Tuning a minibinder against a quinoa cystatin domain protein

The target is a cystatin domain-containing protein from Chenopodium quinoa: MSSSAQQKNIPKGRIPVDPKDPKIQEVAPWAVAEYDKEQGKHLVYVRTLKAEREDMCGSTRYFIDLEASDDCKINKYYAQVLEIVCQTPTKKLEEFKQQGNAPIPVAN

The starting design is an 81-residue minibinder: QSRKEIAKELLEEAYKIFKKYVSPKLAEENKIYIYELPEGDEEAKEYGILLAESNYKYLVRKGMSEEDKKEFEKIIEKLKQ

Modelled complex:
């Protein structure tokens, strides 16, 4: 009798992902909506600034810098999401925190 | 005329309404957002809509006049075109 679900650490670090990648455009707004439900706020996803992923056996972790509007003030947030194949729910919000106010939301 | 320029003009019109209801600090921050729209046409349109809708929801909670509410809604409709 052996465990077939062994997890391996992938030695490669975080891999950059295009903020416009369809998976990021799915995961980032999901993270904002999930945090919004947990906190009872009125957040509106604006855009992803930077994204990375870490591939593991049977799962992928996403590291996302994003902007969302909180009562007309655009703030920067960090979201960390674990997506696990063959589980319900498929996604878990591991971390969501405000990092600082976005001084200029669209320009560098 | 580019979609970015169209979005900027519409957001400036909405801003004239917005600033009537918010603190000077929040108004100044939101004025900056208008000047820093994304460079791509579709991105600028999407960002403009999101900004306007967020402001609209906030202003409805603050109690916009019916005249201002109708004007803001018309601007959002134009942004979506």
């Amino acid at each position: 009798m052996s465990s077939s679900a062994q997890q391996k650490n992938i030695p490669k670090g975080r891999i950059p992902v295009d903020p416009k990648d369809p998976k990021i455009q799915e995961v980032a707004p999901w993270a904002v909506a999930e945090y919004d439900k947990e906190q009872g706020k009125h957040l509106v996803y604006v855009r992803t600034l930077k994204a990375e992923r870490e591939d593991m056996c049977g799962s992928t972790r996403y590291f996302i810098d994003l902007e969302a509007s909180d009562d007309c003030k655009i703030n920067k947030y960090y979201a960390q999401v674990l997506e696990i194949v063959c589980q319900t729910p498929t996604k878990k919000l591991e971390e969501f925190k405000q990092q600082g106010n976005a001084p200029i939301p669209v320009a560098n | 005329q580019s979609r970015k320029e169209i979005a900027k003009e519409l957001l400036e019109e909405a801003y004239k309404i917005f600033k009537k209801y918010v603190s000077p600090k929040l108004a100044e921050e939101n004025k900056i957002y208008i000047y820093e729209l994304p460079e791509g046409d579709e991105e600028a349109k999407e960002y403009g809509i999101l900004l306007a809708e967020s402001n609209y929801k906030y202003l409805v909670r603050k109690g916009m006049s019916e005249e201002d509410k109708k004007e803001f809604e018309k601007i959002i409709e134009k942004l979506k075109q």

The site consists mostly of target strands and loops, notably the stretches from His42 to Arg47 and from Ser69 to Ile74. The binder's second helix lies against target Cys72, Lys73 and Ile74, while its third crosses target Val44 and Val46. Side chains from all three binder helices gather around the target's loop residue Cys72.

All structures here, and all verdicts on whether binding rises, falls or holds, are computed rather than measured. Each trial mutates the binder and is compared with the reference, the best design so far, which at first is the starting design.

Trial 1. Would the binder bind better or worse after p.Leu26Ile and p.Leu51Lys?

Result: Much worse, by prediction. In the reference, binder Leu26 rests against target Cys72, and binder Leu51 only grazes target Ile74. The variant cannot be placed reliably on the target, so its contacts are unknown. Either the altered branching at 26 or the new charge at 51 could be responsible, and neither is kept.

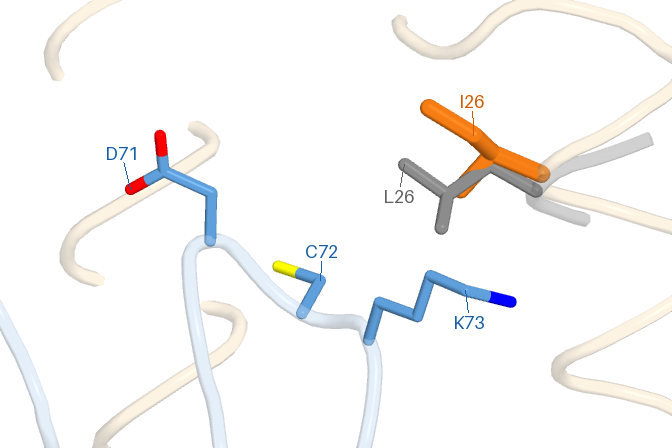
The p.Leu26Ile variant laid onto the reference pose, with the old side chain gray, the new one orange, and target Asp71, Cys72 and Lys73 blue. Here and below, any dashes link polar atoms that lie close in one sampled model; a bond that most other predictions lack is treated as absent in the text.

Trial 2. Is binding increased, decreased or unchanged by p.Glu36Asp with p.Asn55Arg?

Result: Decreased, as modelled. Binder Glu36 makes only glancing contact with target Val106, whereas binder Asn55 sits against target Cys72. No dependable arrangement emerges for the variant. A long, charged arginine may fit poorly in that crowded spot, though the two mutations are not tested apart. The reference stands.

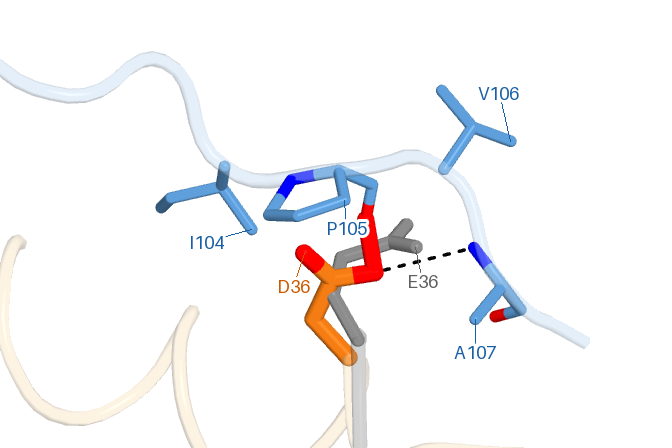
The p.Glu36Asp mutation near target Ile104, Pro105, Val106 and Ala107.

Trial 3. Does the p.Tyr35Glu variant enhance binding to the target?

Result: Yes, it is predicted to enhance binding. Neither tyrosine nor glutamate at this position in the second helix keeps a consistent contact with the target, so the contacts do not explain the gain. Glu35 becomes part of the reference.

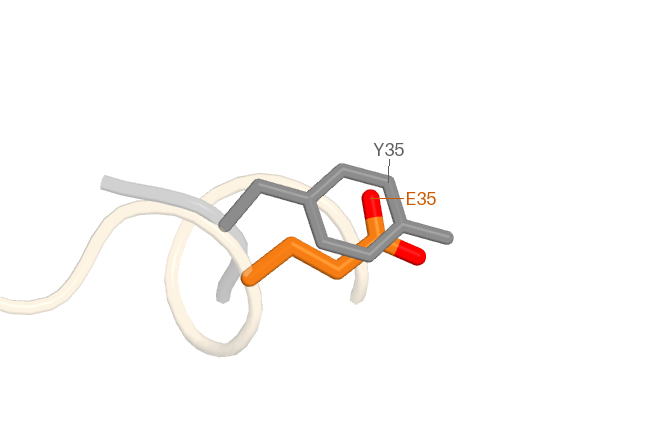
The p.Tyr35Glu mutation, with no target residue near enough to draw.

Trial 4. What do p.Leu26Tyr and p.Ile32Leu mean for target engagement?

Result: Much weaker engagement is expected. From the second helix, binder Leu26 touches target Cys72 and binder Ile32 touches target Ile104. The mutated binder has no trustworthy placement. An aromatic ring may be too bulky for the space leucine fills, although the change at 32 could also contribute. Both mutations are dropped.

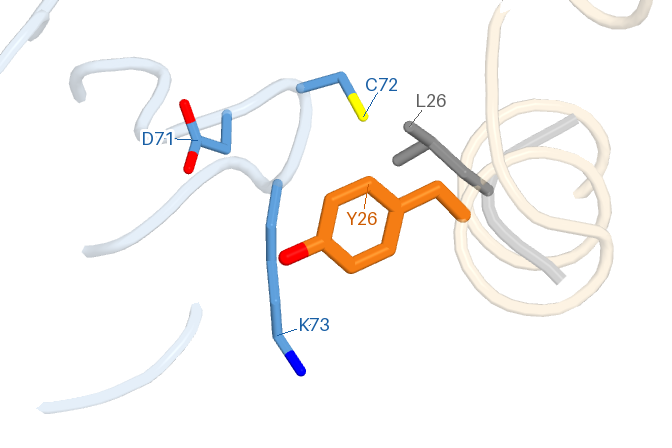
The p.Leu26Tyr mutation beside target Asp71, Cys72 and Lys73.

Trial 5. Any binding penalty from p.Tyr33Glu?

Result: Yes, a large predicted penalty. Binder Tyr33, in the second helix, both lies against target Ile74 and hydrogen bonds to its backbone. With glutamate, the complex becomes uncertain. A short, charged side chain probably cannot supply the ring's nonpolar surface or the hydroxyl's reach. Tyr33 stays.

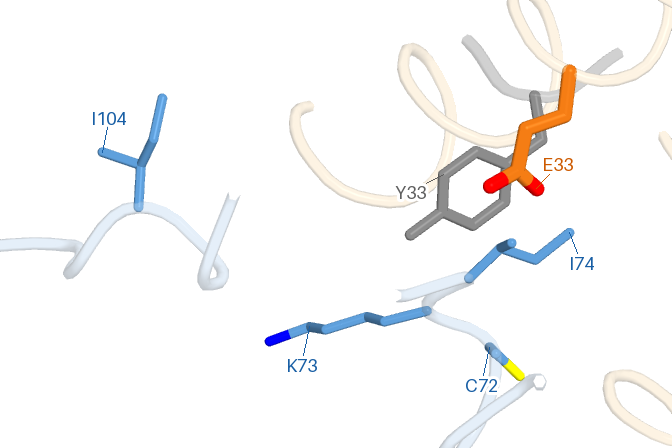
The p.Tyr33Glu mutation with target Cys72, Lys73, Ile74 and Ile104.

Trial 6. Would binding be better or worse after p.Phe18Arg and p.Asn30Leu?

Result: Far worse, according to the prediction. Binder Phe18 reaches from the first helix to target Cys72, and binder Asn30 hydrogen bonds to that cysteine's backbone. Arginine brings charge to a nonpolar contact, and leucine's side chain cannot hydrogen bond. Either could explain why the variant lacks a convincing position on the target, and neither carries forward.

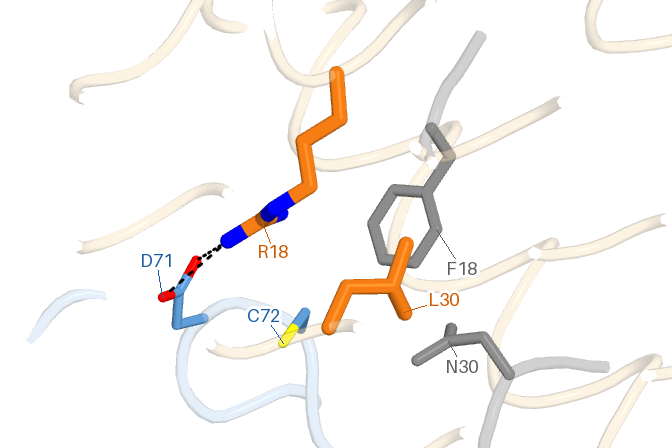
The p.Phe18Arg and p.Asn30Leu mutations around target Asp71 and Cys72.

Trial 7. Do p.Tyr33Trp and p.Tyr58Phe leave binding increased, decreased or unchanged?

Result: Predicted binding is sharply decreased. Binder Tyr33 holds target Ile74, while binder Tyr58, in the third helix, covers target Asp71 and Cys72. Both replacements are aromatic, yet the variant's binding mode is unresolved. The missing hydroxyls or tryptophan's larger ring may be to blame. The reference keeps both tyrosines.

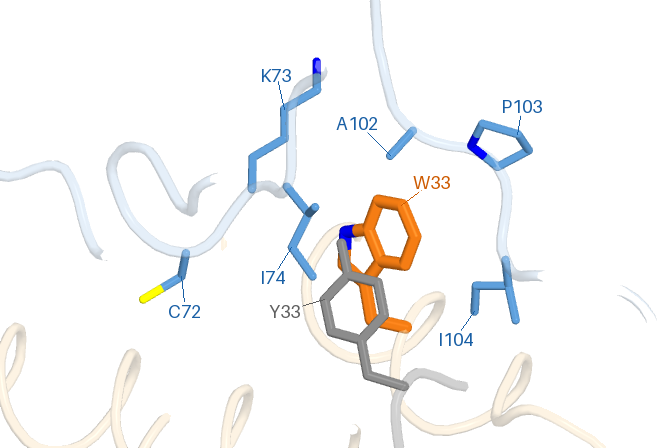
The p.Tyr33Trp mutation among target Cys72 to Ile74 and Ala102 to Ile104.

Trial 8. Does p.Leu26Val enhance binding?

Result: No, it greatly reduces predicted binding. Binder Leu26 sits snugly on target Cys72, but valine, a carbon shorter, hardly reaches it. Since this mutation comes alone, it suggests that nonpolar character is not enough here and that reach matters. Valine's lower preference for helices may add to the cost. Leu26 remains.

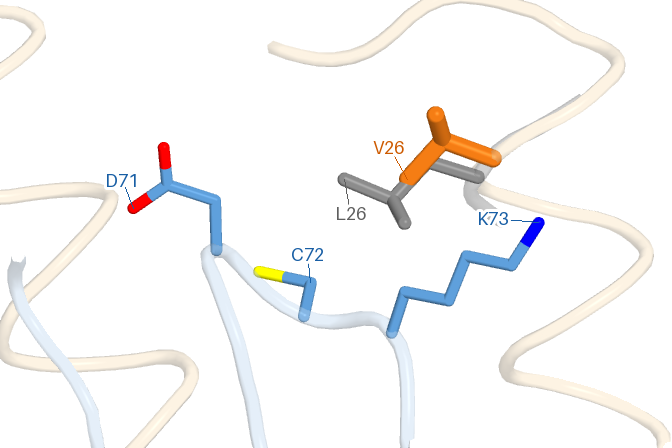
The p.Leu26Val mutation next to target Asp71, Cys72 and Lys73.

Trial 9. What happens to target engagement with p.Tyr33Trp and p.Ser54Tyr?

Result: It is computed to be much weaker. Binder Ser54, in the third helix, touches target Val44 and hydrogen bonds to target Ser69. Tyrosine may crowd that space, while tryptophan may disturb the hold of binder position 33 on target Ile74. The variant's structure is too uncertain to tell, and it is set aside.

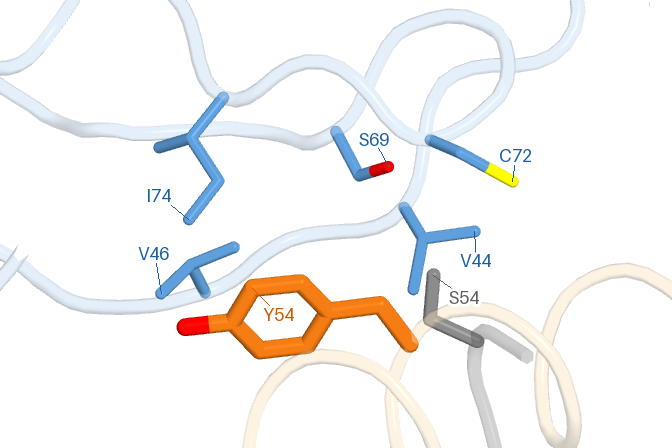
The p.Ser54Tyr mutation facing target Val44, Val46, Ser69, Cys72 and Ile74.

Trial 10. Is there a binding penalty from p.Tyr33Val?

Result: Yes, a heavy one is predicted. Valine has neither the ring that binder Tyr33 lays on target Ile74 nor the hydroxyl for its backbone, and no reliable complex is found. A small nonpolar residue seems no more able to stand in than glutamate. The reference is unchanged.

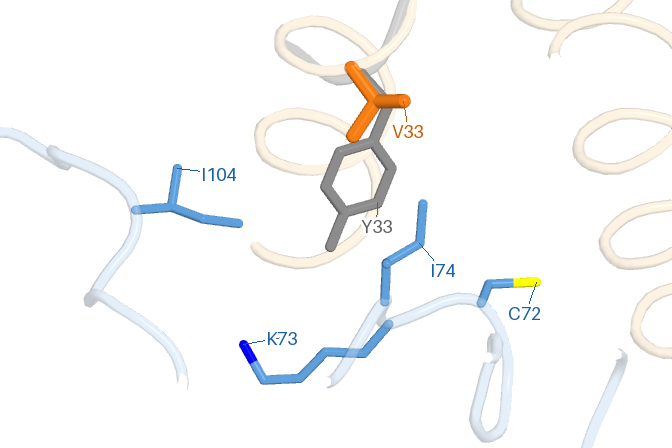
The p.Tyr33Val variant laid onto the reference pose, with target Cys72, Lys73, Ile74 and Ile104.

Trial 11. Would the binder bind better or worse with p.Ser54Ala and p.Asn55Met?

Result: Better, as modelled. Binder Ala54 still touches target Val44 but gives up serine's hydrogen bond to target Ser69. Binder Met55 meets target Cys72, as asparagine does. Both new residues are less polar and more comfortable in a helix, which may suit this patch, though neither can be credited alone. Both join Glu35 in the reference.

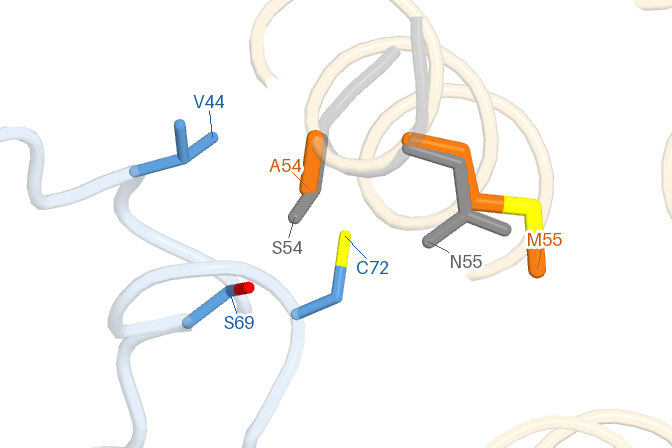
The p.Ser54Ala and p.Asn55Met mutations with target Val44, Ser69 and Cys72.

Trial 12. Is binding increased, decreased or unchanged after p.Glu29Arg and p.Arg61Lys?

Result: Decreased, by prediction. Binder Glu29 only brushes target Lys73 in this reference, and arginine presses against it, bringing positive side chains together. In the third helix, binder Lys61 preserves Arg61's salt bridge to target Asp71 but loses its contact with target His42. Repulsion, lost packing or both could account for the decline. Neither mutation is kept.

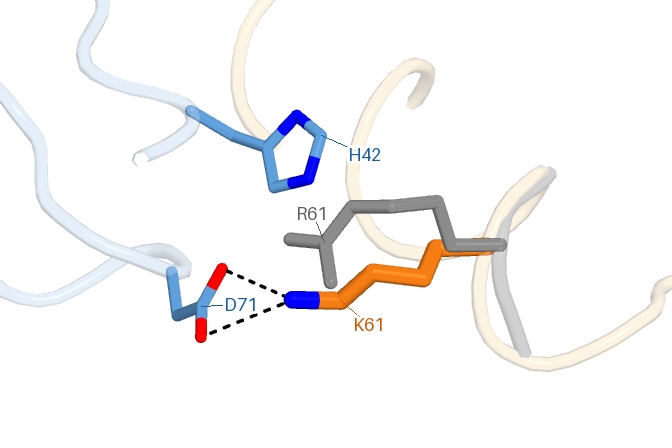
The p.Arg61Lys mutation near target His42 and Asp71, with the old binder laid onto the new pose.

Trial 13. Does combining p.Tyr33Phe with p.Met55Val enhance binding?

Result: No, modelled binding falls steeply. Phenylalanine lacks the hydroxyl that binder Tyr33 offers to the backbone of target Ile74, and valine is shorter than the methionine touching target Cys72. The variant cannot be positioned with confidence. The outcome fits a role for the hydroxyl without isolating it, and the reference holds.

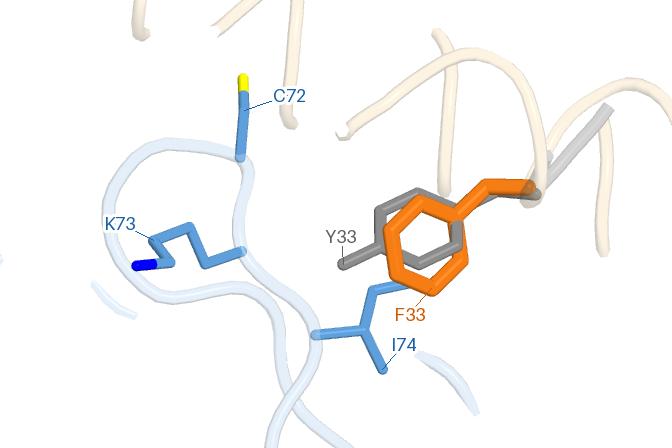
The p.Tyr33Phe variant laid onto the reference pose, with target Cys72, Lys73 and Ile74.

Trial 14. What is the consequence of p.Ile32Met and p.Leu50Asn for target engagement?

Result: Much stronger engagement is predicted. Binder Leu50, in the third helix, simply rests on target Val46. Asparagine keeps that contact, also touches target Tyr45, and hydrogen bonds to the backbone of Val46. An amide is a natural partner for an exposed strand backbone, making this a plausible source of the gain.

Binder position 32 has no lasting target contact in either this reference or the variant, but an indirect contribution from methionine cannot be excluded. Elsewhere, binder Met55 loses its contact with target Cys72. Both mutations enter the reference.

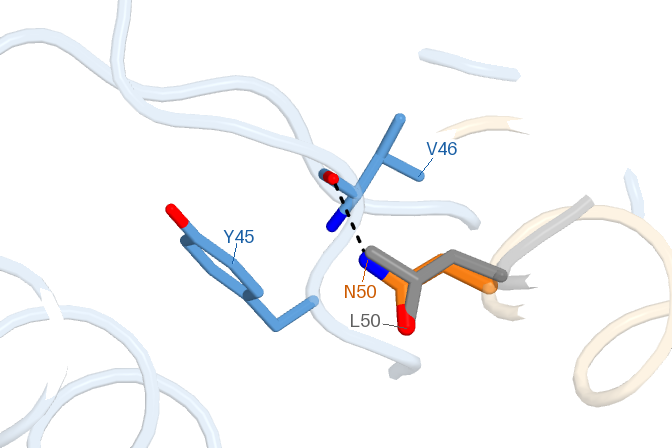
The p.Leu50Asn mutation alongside target Tyr45 and Val46.

Trial 15. Any binding penalty from p.Leu26Ala with p.Asn30Gly?

Result: Yes, the computed penalty is large. Binder Leu26 now lies against target Cys72 and Lys73, and binder Asn30 hydrogen bonds to the Cys72 backbone. Neither small replacement stays in touch with the target, and glycine may also loosen the second helix. Both are discarded.

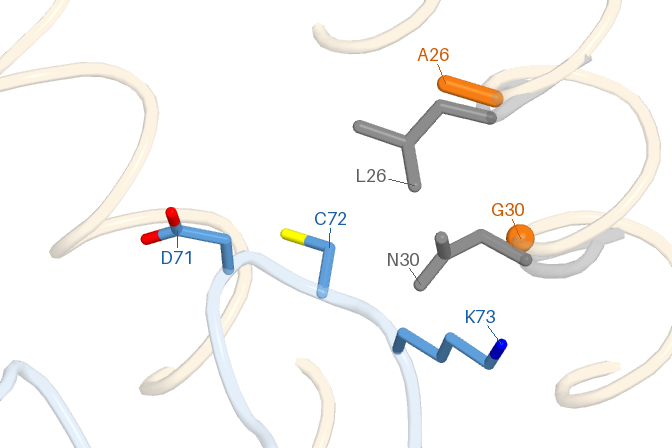
The p.Leu26Ala and p.Asn30Gly mutations near target Asp71, Cys72 and Lys73.

Trial 16. Would binding be better or worse after p.Leu26Arg and p.Glu29Lys?

Result: Worse, the prediction suggests. Binder Arg26 trades leucine's packing on target Cys72 and Lys73 for a hydrogen bond to the backbone of target Asp71. Binder Glu29 forms a salt bridge with target Lys73 in this reference, whereas Lys29 finds no regular partner. Binder Tyr47 gains contact with target Ile74, but the additions apparently do not cover the losses. The reference stays.

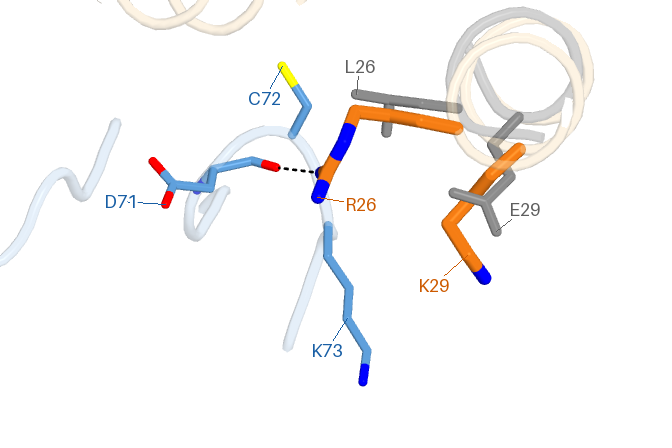
The p.Leu26Arg and p.Glu29Lys mutations beside target Asp71, Cys72 and Lys73.

The best design overall comes from trial 14 and carries p.Ile32Met, p.Tyr35Glu, p.Leu50Asn, p.Ser54Ala and p.Asn55Met. Its interface is modelled with confidence, and it is predicted to bind far better than the starting design.

Its sequence is: QSRKEIAKELLEEAYKIFKKYVSPKLAEENKMYIEELPEGDEEAKEYGINLAEAMYKYLVRKGMSEEDKKEFEKIIEKLKQ

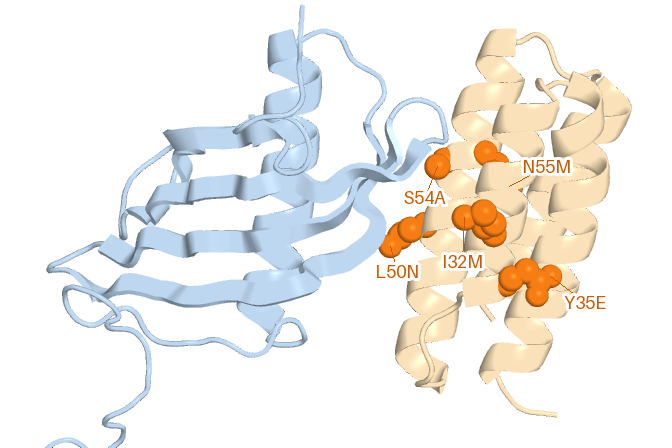
The whole final complex, with the target pale blue, the binder pale orange and side chains that differ from the start as orange spheres.

For this target, the predictions favor a close fit around Cys72 and Ile74, together with polar side chains that reach the target's backbone. On the binder, that means Phe18, Leu26 and Tyr58 packed around target Cys72, with Asn30, Tyr33 and Asn50 hydrogen bonding to the backbones of target Cys72, Ile74 and Val46, respectively. Single mutations support Leu26 and Tyr33, while the other preferences rest on contacts and paired changes.

They also favor a small residue such as alanine at binder position 54, against target Val44, and complementary charges around the edge. In the final model, binder Glu29 pairs with target Lys73, binder Glu43 with target Lys20, binder Lys57 with target Asp36, and binder Arg61 with target Asp71. The predictions argue most directly against shortening binder Leu26 or replacing binder Tyr33 and, more tentatively, against removing the amide at binder position 30, adding bulk at 54, or placing a positive charge at 29, opposite target Lys73.